User: Which surface of 4a-hydroxytetrahydrobiopterin dehydratase from Sediminibacterium does this antibody Fv cover?

Target: MKCLNADEVIKHMTVLDPSWELHVNAIQRKFVFKDFKNAFSFMSAVAAIAEKLNHHPDWTNNYNTVIIKLNTNDLGCLTELDFIFAREIDILN

Starting Fv: VH: QVQLQQSGAELMKPGASVKISCKATGYSITSYFLEWVKQRPGHGLEWIGEILPLIGKPHYNEKFKGKATFTADKSSNTAYMQLSSLTSEDSAVYYCARLRSSNSEDGAYWGQGTSVTVSS VL: DIKMTQSPSSMYASLGERVTITCKASQDINNLVNWFQQKPGKSPKTLIYRASNLADGVPSRFSGSGSGQDYSLTISSLEYEDMGIYYCLQLFNLPYTFGSGTKLEIK

This is the structural model for those sequences.
Amino acid sequence: MKCLNADEVIKHMTVLDPSWELHVNAIQRKFVFKDFKNAFSFMSAVAAIAEKLNHHPDWTNNYNTVIIKLNTNDLGCLTELDFIFAREIDILN
Amino acid sequence: QVQLQQSGAELMKPGASVKISCKATGYSITSYFLEWVKQRPGHGLEWIGEILPLIGKPHYNEKFKGKATFTADKSSNTAYMQLSSLTSEDSAVYYCARLRSSNSEDGAYWGQGTSVTVSS
Amino acid sequence: DIKMTQSPSSMYASLGERVTITCKASQDINNLVNWFQQKPGKSPKTLIYRASNLADGVPSRFSGSGSGQDYSLTISSLEYEDMGIYYCLQLFNLPYTFGSGTKLEIK
Repeated sequence: MKCLNADEVIKHMTVLDPSWELHVNAIQRKFVFKDFKNAFSFMSAVAAIAEKLNHHPDWTNNYNTVIIKLNTNDLGCLTELDFIFAREIDILN
Repeated sequence: QVQLQQSGAELMKPGASVKISCKATGYSITSYFLEWVKQRPGHGLEWIGEILPLIGKPHYNEKFKGKATFTADKSSNTAYMQLSSLTSEDSAVYYCARLRSSNSEDGAYWGQGTSVTVSS
Repeated sequence: DIKMTQSPSSMYASLGERVTITCKASQDINNLVNWFQQKPGKSPKTLIYRASNLADGVPSRFSGSGSGQDYSLTISSLEYEDMGIYYCLQLFNLPYTFGSGTKLEIK
């Protein structure tokens, strides 16, 4: 698994939902739901993707709000796997 | 444009193994799940499993565990499914497909299918 | 495993009729259902993805609806070219599972 350079990161960002934000060595998106039940249902769906990829998010949930932050923590960078995960999350939403 | 081209029809004897290829053009197979699907007359469509070539980890439908084996060759942009210990129940059309694609194009890309016939 | 109960298994309909095919999932699948059309000797063709999104190049007479466990494919005005077998597929949880199919024939 290789760290992506800045040009590669920019290319991958263009195919994601515009709500994904580039942070230092990470990408992040905030999701707001009608209630906690819908937020938790979404998190459960994301968890299933995480298990398929063997790649897990850094995320928080407050009531109806979920913030998902993706990076490849072992490498301290963004990798192609982070962008695969983001695309899979876009499919859910 | 994305295309999935499968290897040709196979006539096989019981107990043999067969390897079906699925060559992608128009995208790199490394970053997308590739699905394998079985179709027998009267049995509809059955999902065999999937592979994400980047991590090389397949997921099999339990029904096909031990029957099907998935591999991929990144340099030739080709995925493979091997079917072992063939029986008449393995006679079917087999598809490769990219079913989890983005919203900006068709929702799925299917290979043309590979017919496998196992003689009794 | 998630069961996809598709109905009807077959039907006859007249040109210009409104046709509805349903799939019921054994659990909530978060709209992760695709609909496919298959004509004899051909590979499947995607009509609808994620419950309600029309695939590129598919005529607007096709539509998808539903949520939770209950999903439908509708053809607003049936045409001869719509004959074939229709399948739903859930993509929510492994193993992915198809409905048993609906054979659509024109009277």

Advisor: It covers a mostly helical surface, including target K52 and L53 and the stretch from E80 to L92, where charged and hydrophobic side chains mix. Numbering is sequential along each chain, and antibody residues are marked heavy or light. All structures and binding effects here come from computation, not measurement. Each mutant is built on and compared with the running best, and is carried forward only if it scores higher.

User: What does heavy L52->I do in CDR-H2?

Advisor: It is predicted to bind better and becomes the running best. Leucine packs against target I84, whereas isoleucine turns to target K52 and L53. Heavy F33 takes up I84, and hydrogen bonds form from heavy T30 to target E80 and heavy K57 to the target E51 backbone. Branching nearer the backbone may help the neighbors settle.

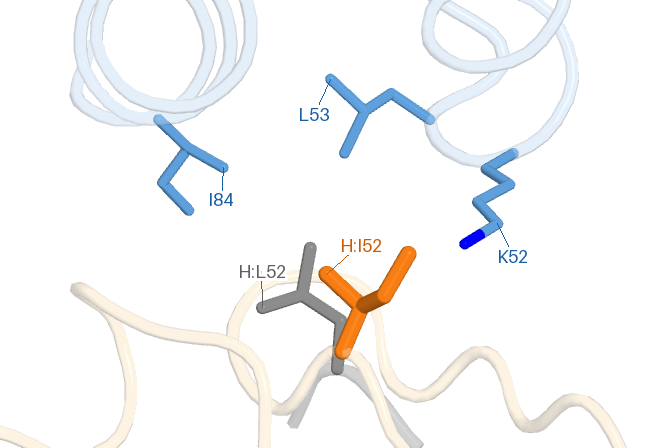
Heavy L52->I by target K52, L53 and I84, with the old side chain gray, the new orange and the target blue. These views use one predicted model apiece and draw its polar contacts as dashes; a bond that most other predictions lack is treated as absent in the text.

User: How about heavy Y32->S and K57->V with light L32->R?

Advisor: This mutant scores far below the running best. Serine loses tyrosine's packing on target R87, which now lies near the like-charged heavy R98. Valine gives up lysine's hydrogen bonds to target E51, K52 and N54. New bonds from the light arginine to the target I91 and L92 backbone apparently cannot compensate.

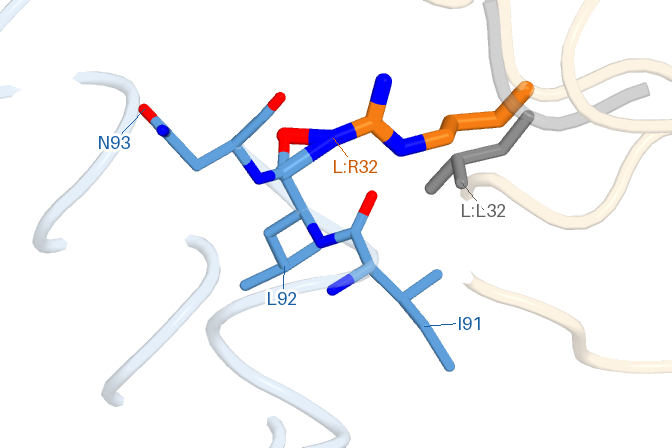
Light L32->R beside target I91, L92 and N93.

User: And heavy S102->M with light R50->H?

Advisor: The pair is computed to be unfavorable. In CDR-H3, methionine leans on target I91 where serine touches D90. In CDR-L2, histidine keeps arginine's backbone hydrogen bond to target I91 but loses the packing there and the bond to N93, perhaps for lack of reach.

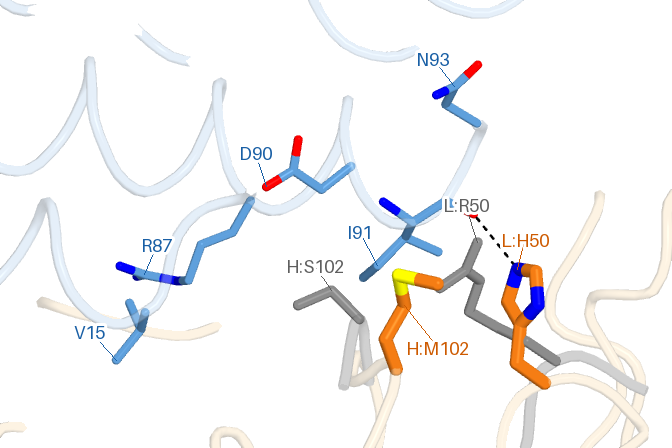
Heavy S102->M and light R50->H near target V15, R87, D90, I91 and N93.

User: What happens with heavy N103->D?

Advisor: It is predicted to bind worse. Asparagine hydrogen-bonds to the target V15 backbone, while aspartate finds no lasting contact. The similar shapes suggest that this site wants the amide's donor group, which a carboxylate lacks.

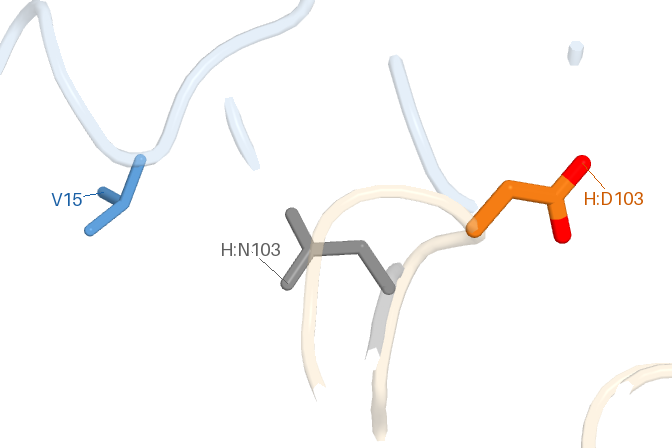
Heavy N103->D beside target V15.

User: What about heavy F33->H, S101->N and D106->P?

Advisor: The calculation strongly disfavors them and gives no reliable pose. Beforehand, heavy F33 rests on target L53, I84 and E88, while the other two contribute little contact. A polar ring may suit that patch poorly, or proline may distort CDR-H3.

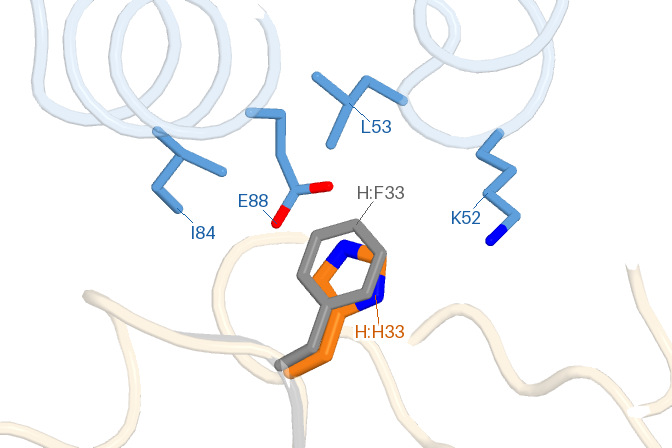
Heavy F33->H, laid onto the earlier design's pose, with target K52, L53, I84 and E88.

User: How does light L32->F fare in CDR-L1?

Advisor: It scores below the running best. The ring adds target L92 to leucine's contact with I91, but light R50 stops packing on I91 and heavy L54 leaves target I84. The bulk may displace useful neighbors.

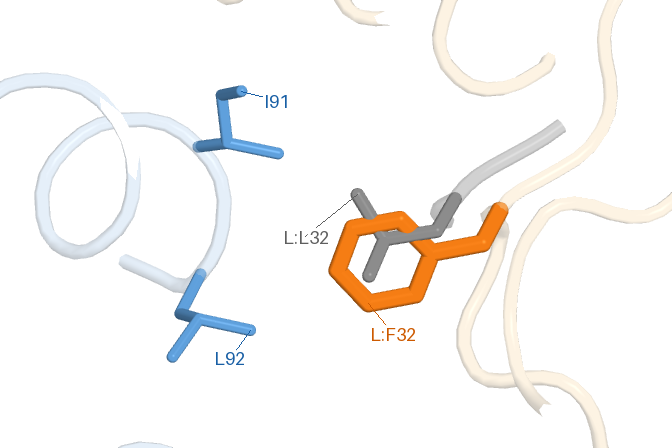
Light L32->F against target I91 and L92.

User: And light N30->V?

Advisor: Predicted binding is essentially unchanged, so the running best stays. Asparagine only grazes target L92 and valine makes no stable contact, leaving little at stake.

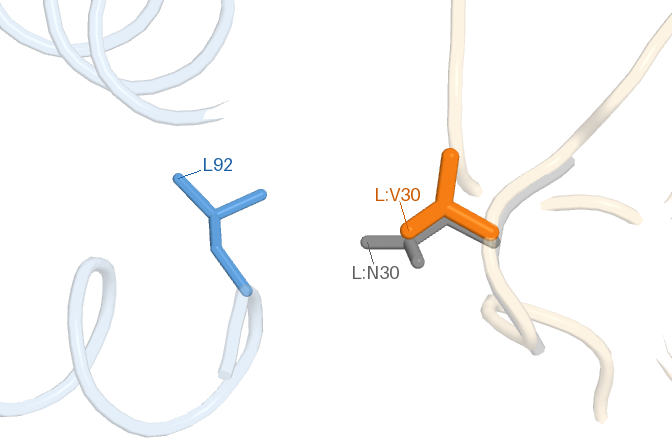
Light N30->V near target L92.

User: What do heavy T30->H, I55->L and N103->S do together?

Advisor: They are computed to be highly unfavorable. Histidine loses threonine's hydrogen bond to target E80, and serine loses asparagine's to V15. Leucine moves from target L53 to L81, and heavy I52 also leaves L53. These losses probably add up, though their shares are unknown.

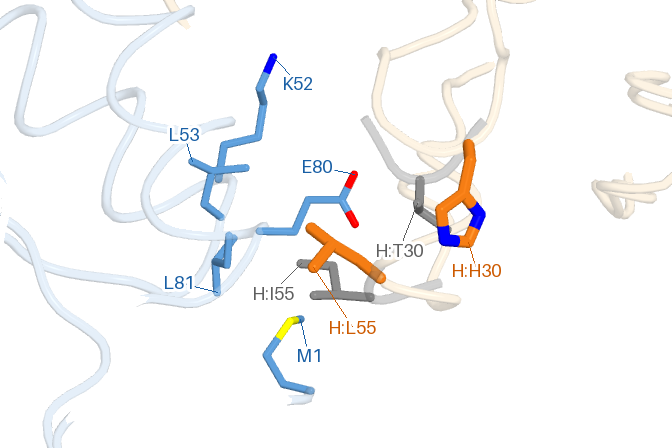
Heavy I55->L and T30->H among target M1, K52, L53, E80 and L81.

User: What about heavy I52->L, K57->V and S102->V?

Advisor: The mutant is predicted to bind much worse, and its pose shifts. Leucine returns from target K52 and L53 to I84, heavy V57 loses all of lysine's contacts, and heavy V102 trades target D90 for I91. Undoing the earlier CDR-H2 gain is a plausible cause.

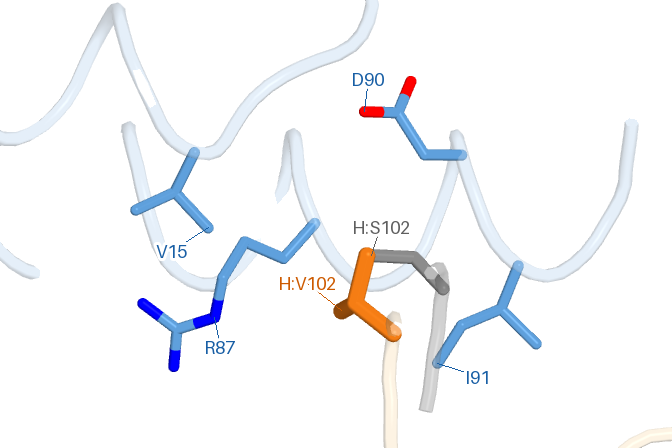
Heavy S102->V near target V15, R87, D90 and I91.

User: And heavy T30->N with light R50->Y?

Advisor: This pair falls far below the running best in score. Asparagine drops the hydrogen bond to target E80. Tyrosine packs on target L92 and N93 and bonds to the L92 backbone, but surrenders arginine's hold on I91 and its bond to N93. Either change could be responsible.

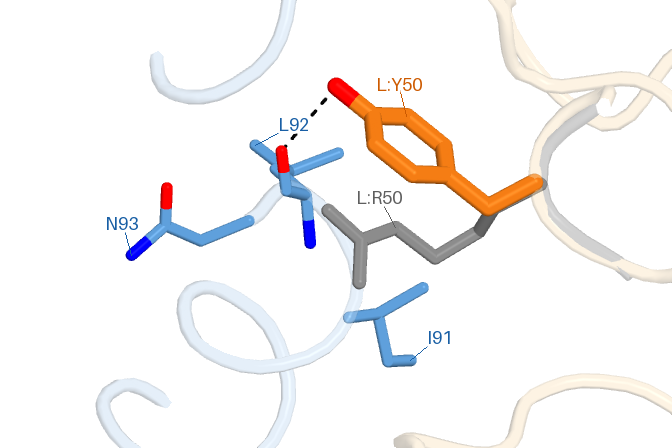
Light R50->Y by target I91, L92 and N93, with the old binder laid onto the new pose.

User: What does light Y96->Q do in CDR-L3?

Advisor: It scores level with the running best and is not kept. Tyrosine's hydrogen bond to target K52 dwindles to a faint contact, while heavy I55 gains target L81. That bond seems dispensable, perhaps because other residues also hold K52.

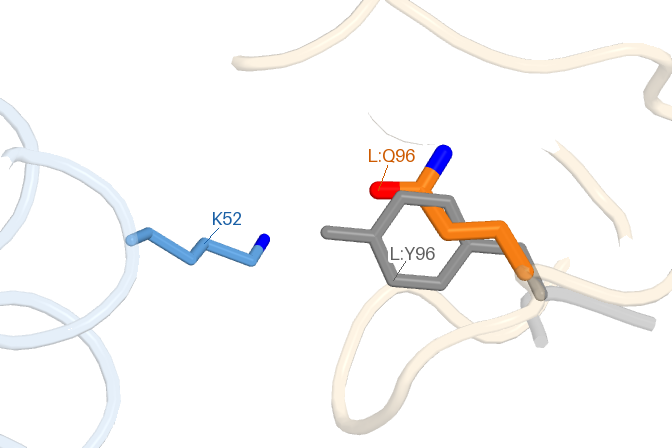
Light Y96->Q beside target K52.

User: How about heavy S101->Q and E105->L?

Advisor: The calculation favors this pair, making it the running best. Glutamine, like serine, only brushes target I91. Leucine skims target T14 and V15 where glutamate skims V15, and heavy I55 picks up target L81. Removing a charge beside valine may help, but such light contacts explain little.

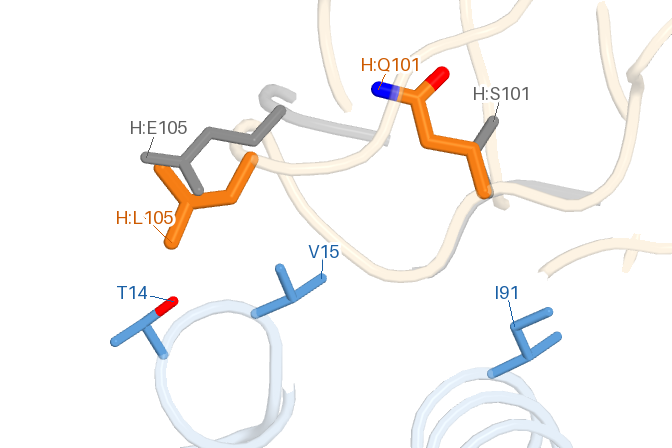
Heavy E105->L and S101->Q near target T14, V15 and I91.

User: And heavy L54->Q with Q101->V?

Advisor: Binding is predicted to be worse. Heavy Q54 retains leucine's contacts with target M1, E80 and L81 but loses I84, and heavy T30 loses its bond to E80. Heavy position 101 stays marginal, so a polar group on a largely hydrophobic patch is the likelier cause.

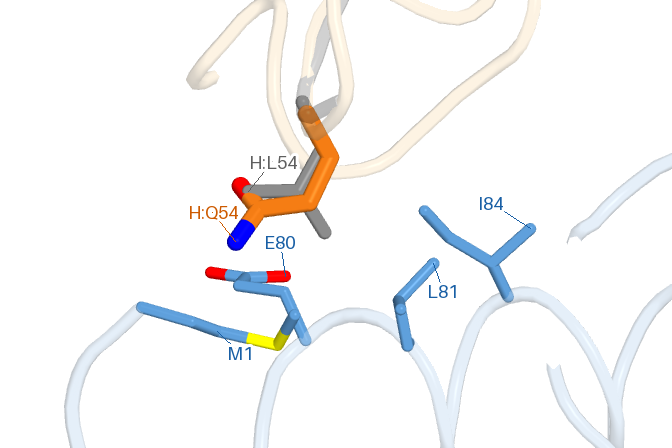
Heavy L54->Q among target M1, E80, L81 and I84.

User: What about heavy K57->R, R100->K and D106->V?

Advisor: The calculation finds them about neutral, so they are left behind. Heavy R57 preserves the backbone bonds to target E51 and K52, and heavy K100 preserves the salt bridge to target E88. Valine gains packing on target V15, while light R50 loses two backbone bonds. Either basic side chain appears workable at heavy 57 and 100.

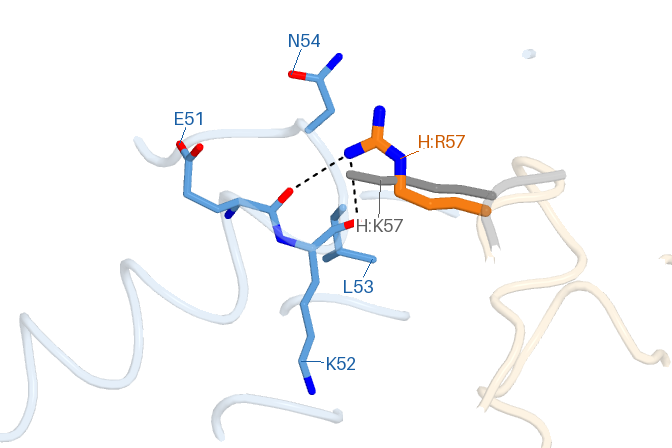
Heavy K57->R beside target E51, K52, L53 and N54.

User: What comes of heavy A108->T with light L91->G and F92->L?

Advisor: This mutant scores above the running best and replaces it. None of the old side chains contacts the target steadily, and of the new ones only light L92 grazes it, at target L92. Elsewhere, heavy R100 shifts its packing from target E88 to I91, and light L32 gains target L92. The effect is probably indirect, perhaps through loop shape.

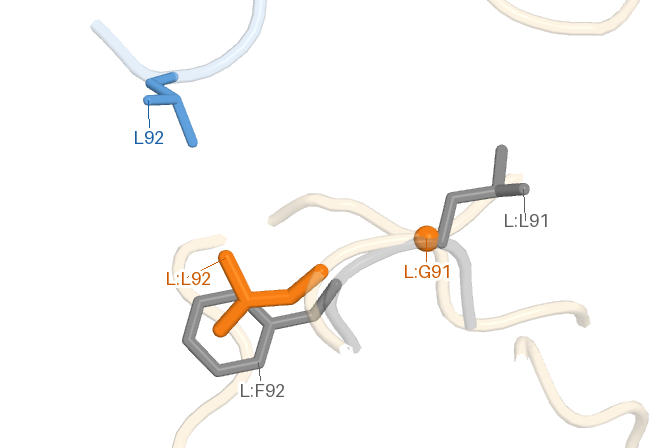
Light F92->L and L91->G near target L92.

User: And heavy F33->L with light Y96->V?

Advisor: They are computed to be very unfavorable, with no trustworthy pose. The substitutions remove a ring lying on target K52, L53 and E88, and a hydrogen bond to K52. Since light Y96->Q is tolerated, suspicion falls on losing heavy F33, though that remains an inference.

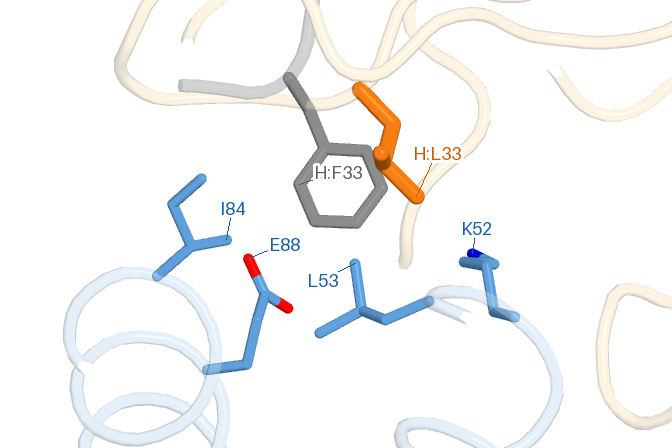
Heavy F33->L with target K52, L53, I84 and E88.

User: What does heavy Y32->L do in CDR-H1?

Advisor: It is predicted to bind far worse. Tyrosine packs against target R87, which leucine hardly reaches, and heavy R98 again comes close to that positive charge. The ring likely offers arginine a flat face and screens the repulsion, which also fits the serine mutant.

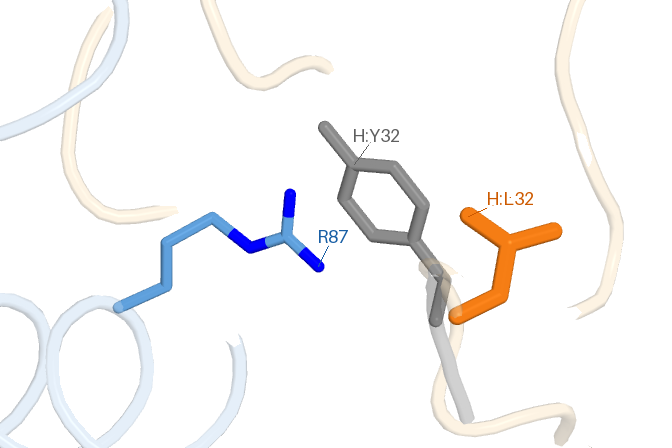
Heavy Y32->L beside target R87.

User: How about heavy S31->N, I55->V and N103->I?

Advisor: These are strongly disfavored by the calculation. Heavy N31 keeps serine's hydrogen bonds to target E80 and R87 and adds packing on I84. However, the shorter valine loses target L53, as does heavy I52, and heavy I103 merely packs on target V15 without the backbone bond. Those losses probably outweigh the gain.

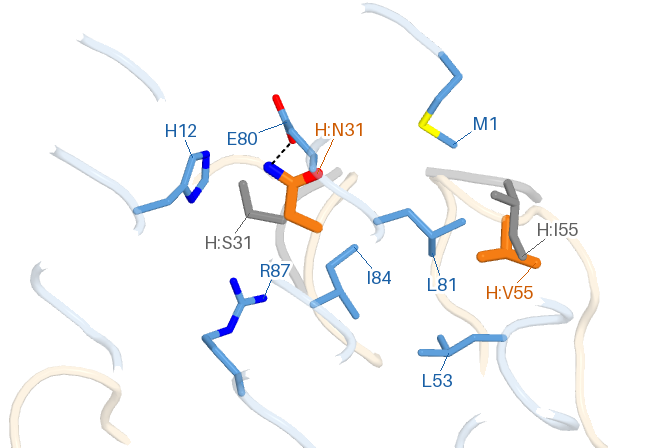
Heavy S31->N and I55->V among target M1, H12, L53, E80, L81, I84 and R87.

User: Which design is best overall?

Advisor: It combines heavy L52->I, S101->Q, E105->L and A108->T with light L91->G and F92->L. It is predicted to bind far better than the start, with a confidently modelled interface.

Final Fv: VH: QVQLQQSGAELMKPGASVKISCKATGYSITSYFLEWVKQRPGHGLEWIGEIIPLIGKPHYNEKFKGKATFTADKSSNTAYMQLSSLTSEDSAVYYCARLRQSNSLDGTYWGQGTSVTVSS VL: DIKMTQSPSSMYASLGERVTITCKASQDINNLVNWFQQKPGKSPKTLIYRASNLADGVPSRFSGSGSGQDYSLTISSLEYEDMGIYYCLQGLNLPYTFGSGTKLEIK

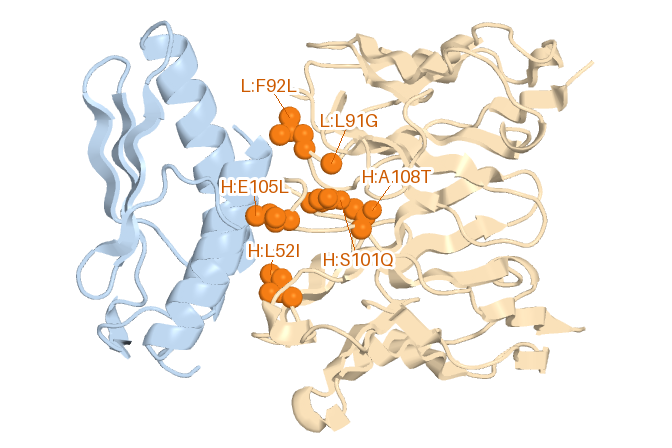
The final complex, with the target pale blue, the binder pale orange and side chains that differ from the start as orange spheres.

User: What does this target want from a binder?

Advisor: The predictions favor hydrophobic cover and aromatic rings, edged with hydrogen bonds. Heavy I52 and I55 sit on target L53, and heavy L54 covers target L81 and I84. Heavy Y32 lies against target R87, and heavy F33 spans target K52, L53 and E88.

Around these, heavy T30 and S31 bond to target E80, and heavy E50 pairs with target K52. Basic side chains suit heavy 57, facing the target E51 and K52 backbone, and heavy 100, facing target E88. Heavy N103 bonds to the target V15 backbone, while light R50 and L32 hold the end of the target chain around I91.

The clearest things to avoid, from single substitutions, are losing the ring at heavy 32, an acid at heavy 103 and a bulky ring at light 32. Combined mutants also caution against replacing heavy T30 or F33 or light R50, and against valine at heavy 57. Light 30 and 96 appear more forgiving, and CDR3 positions at the fringe of the interface offer room for predicted gains.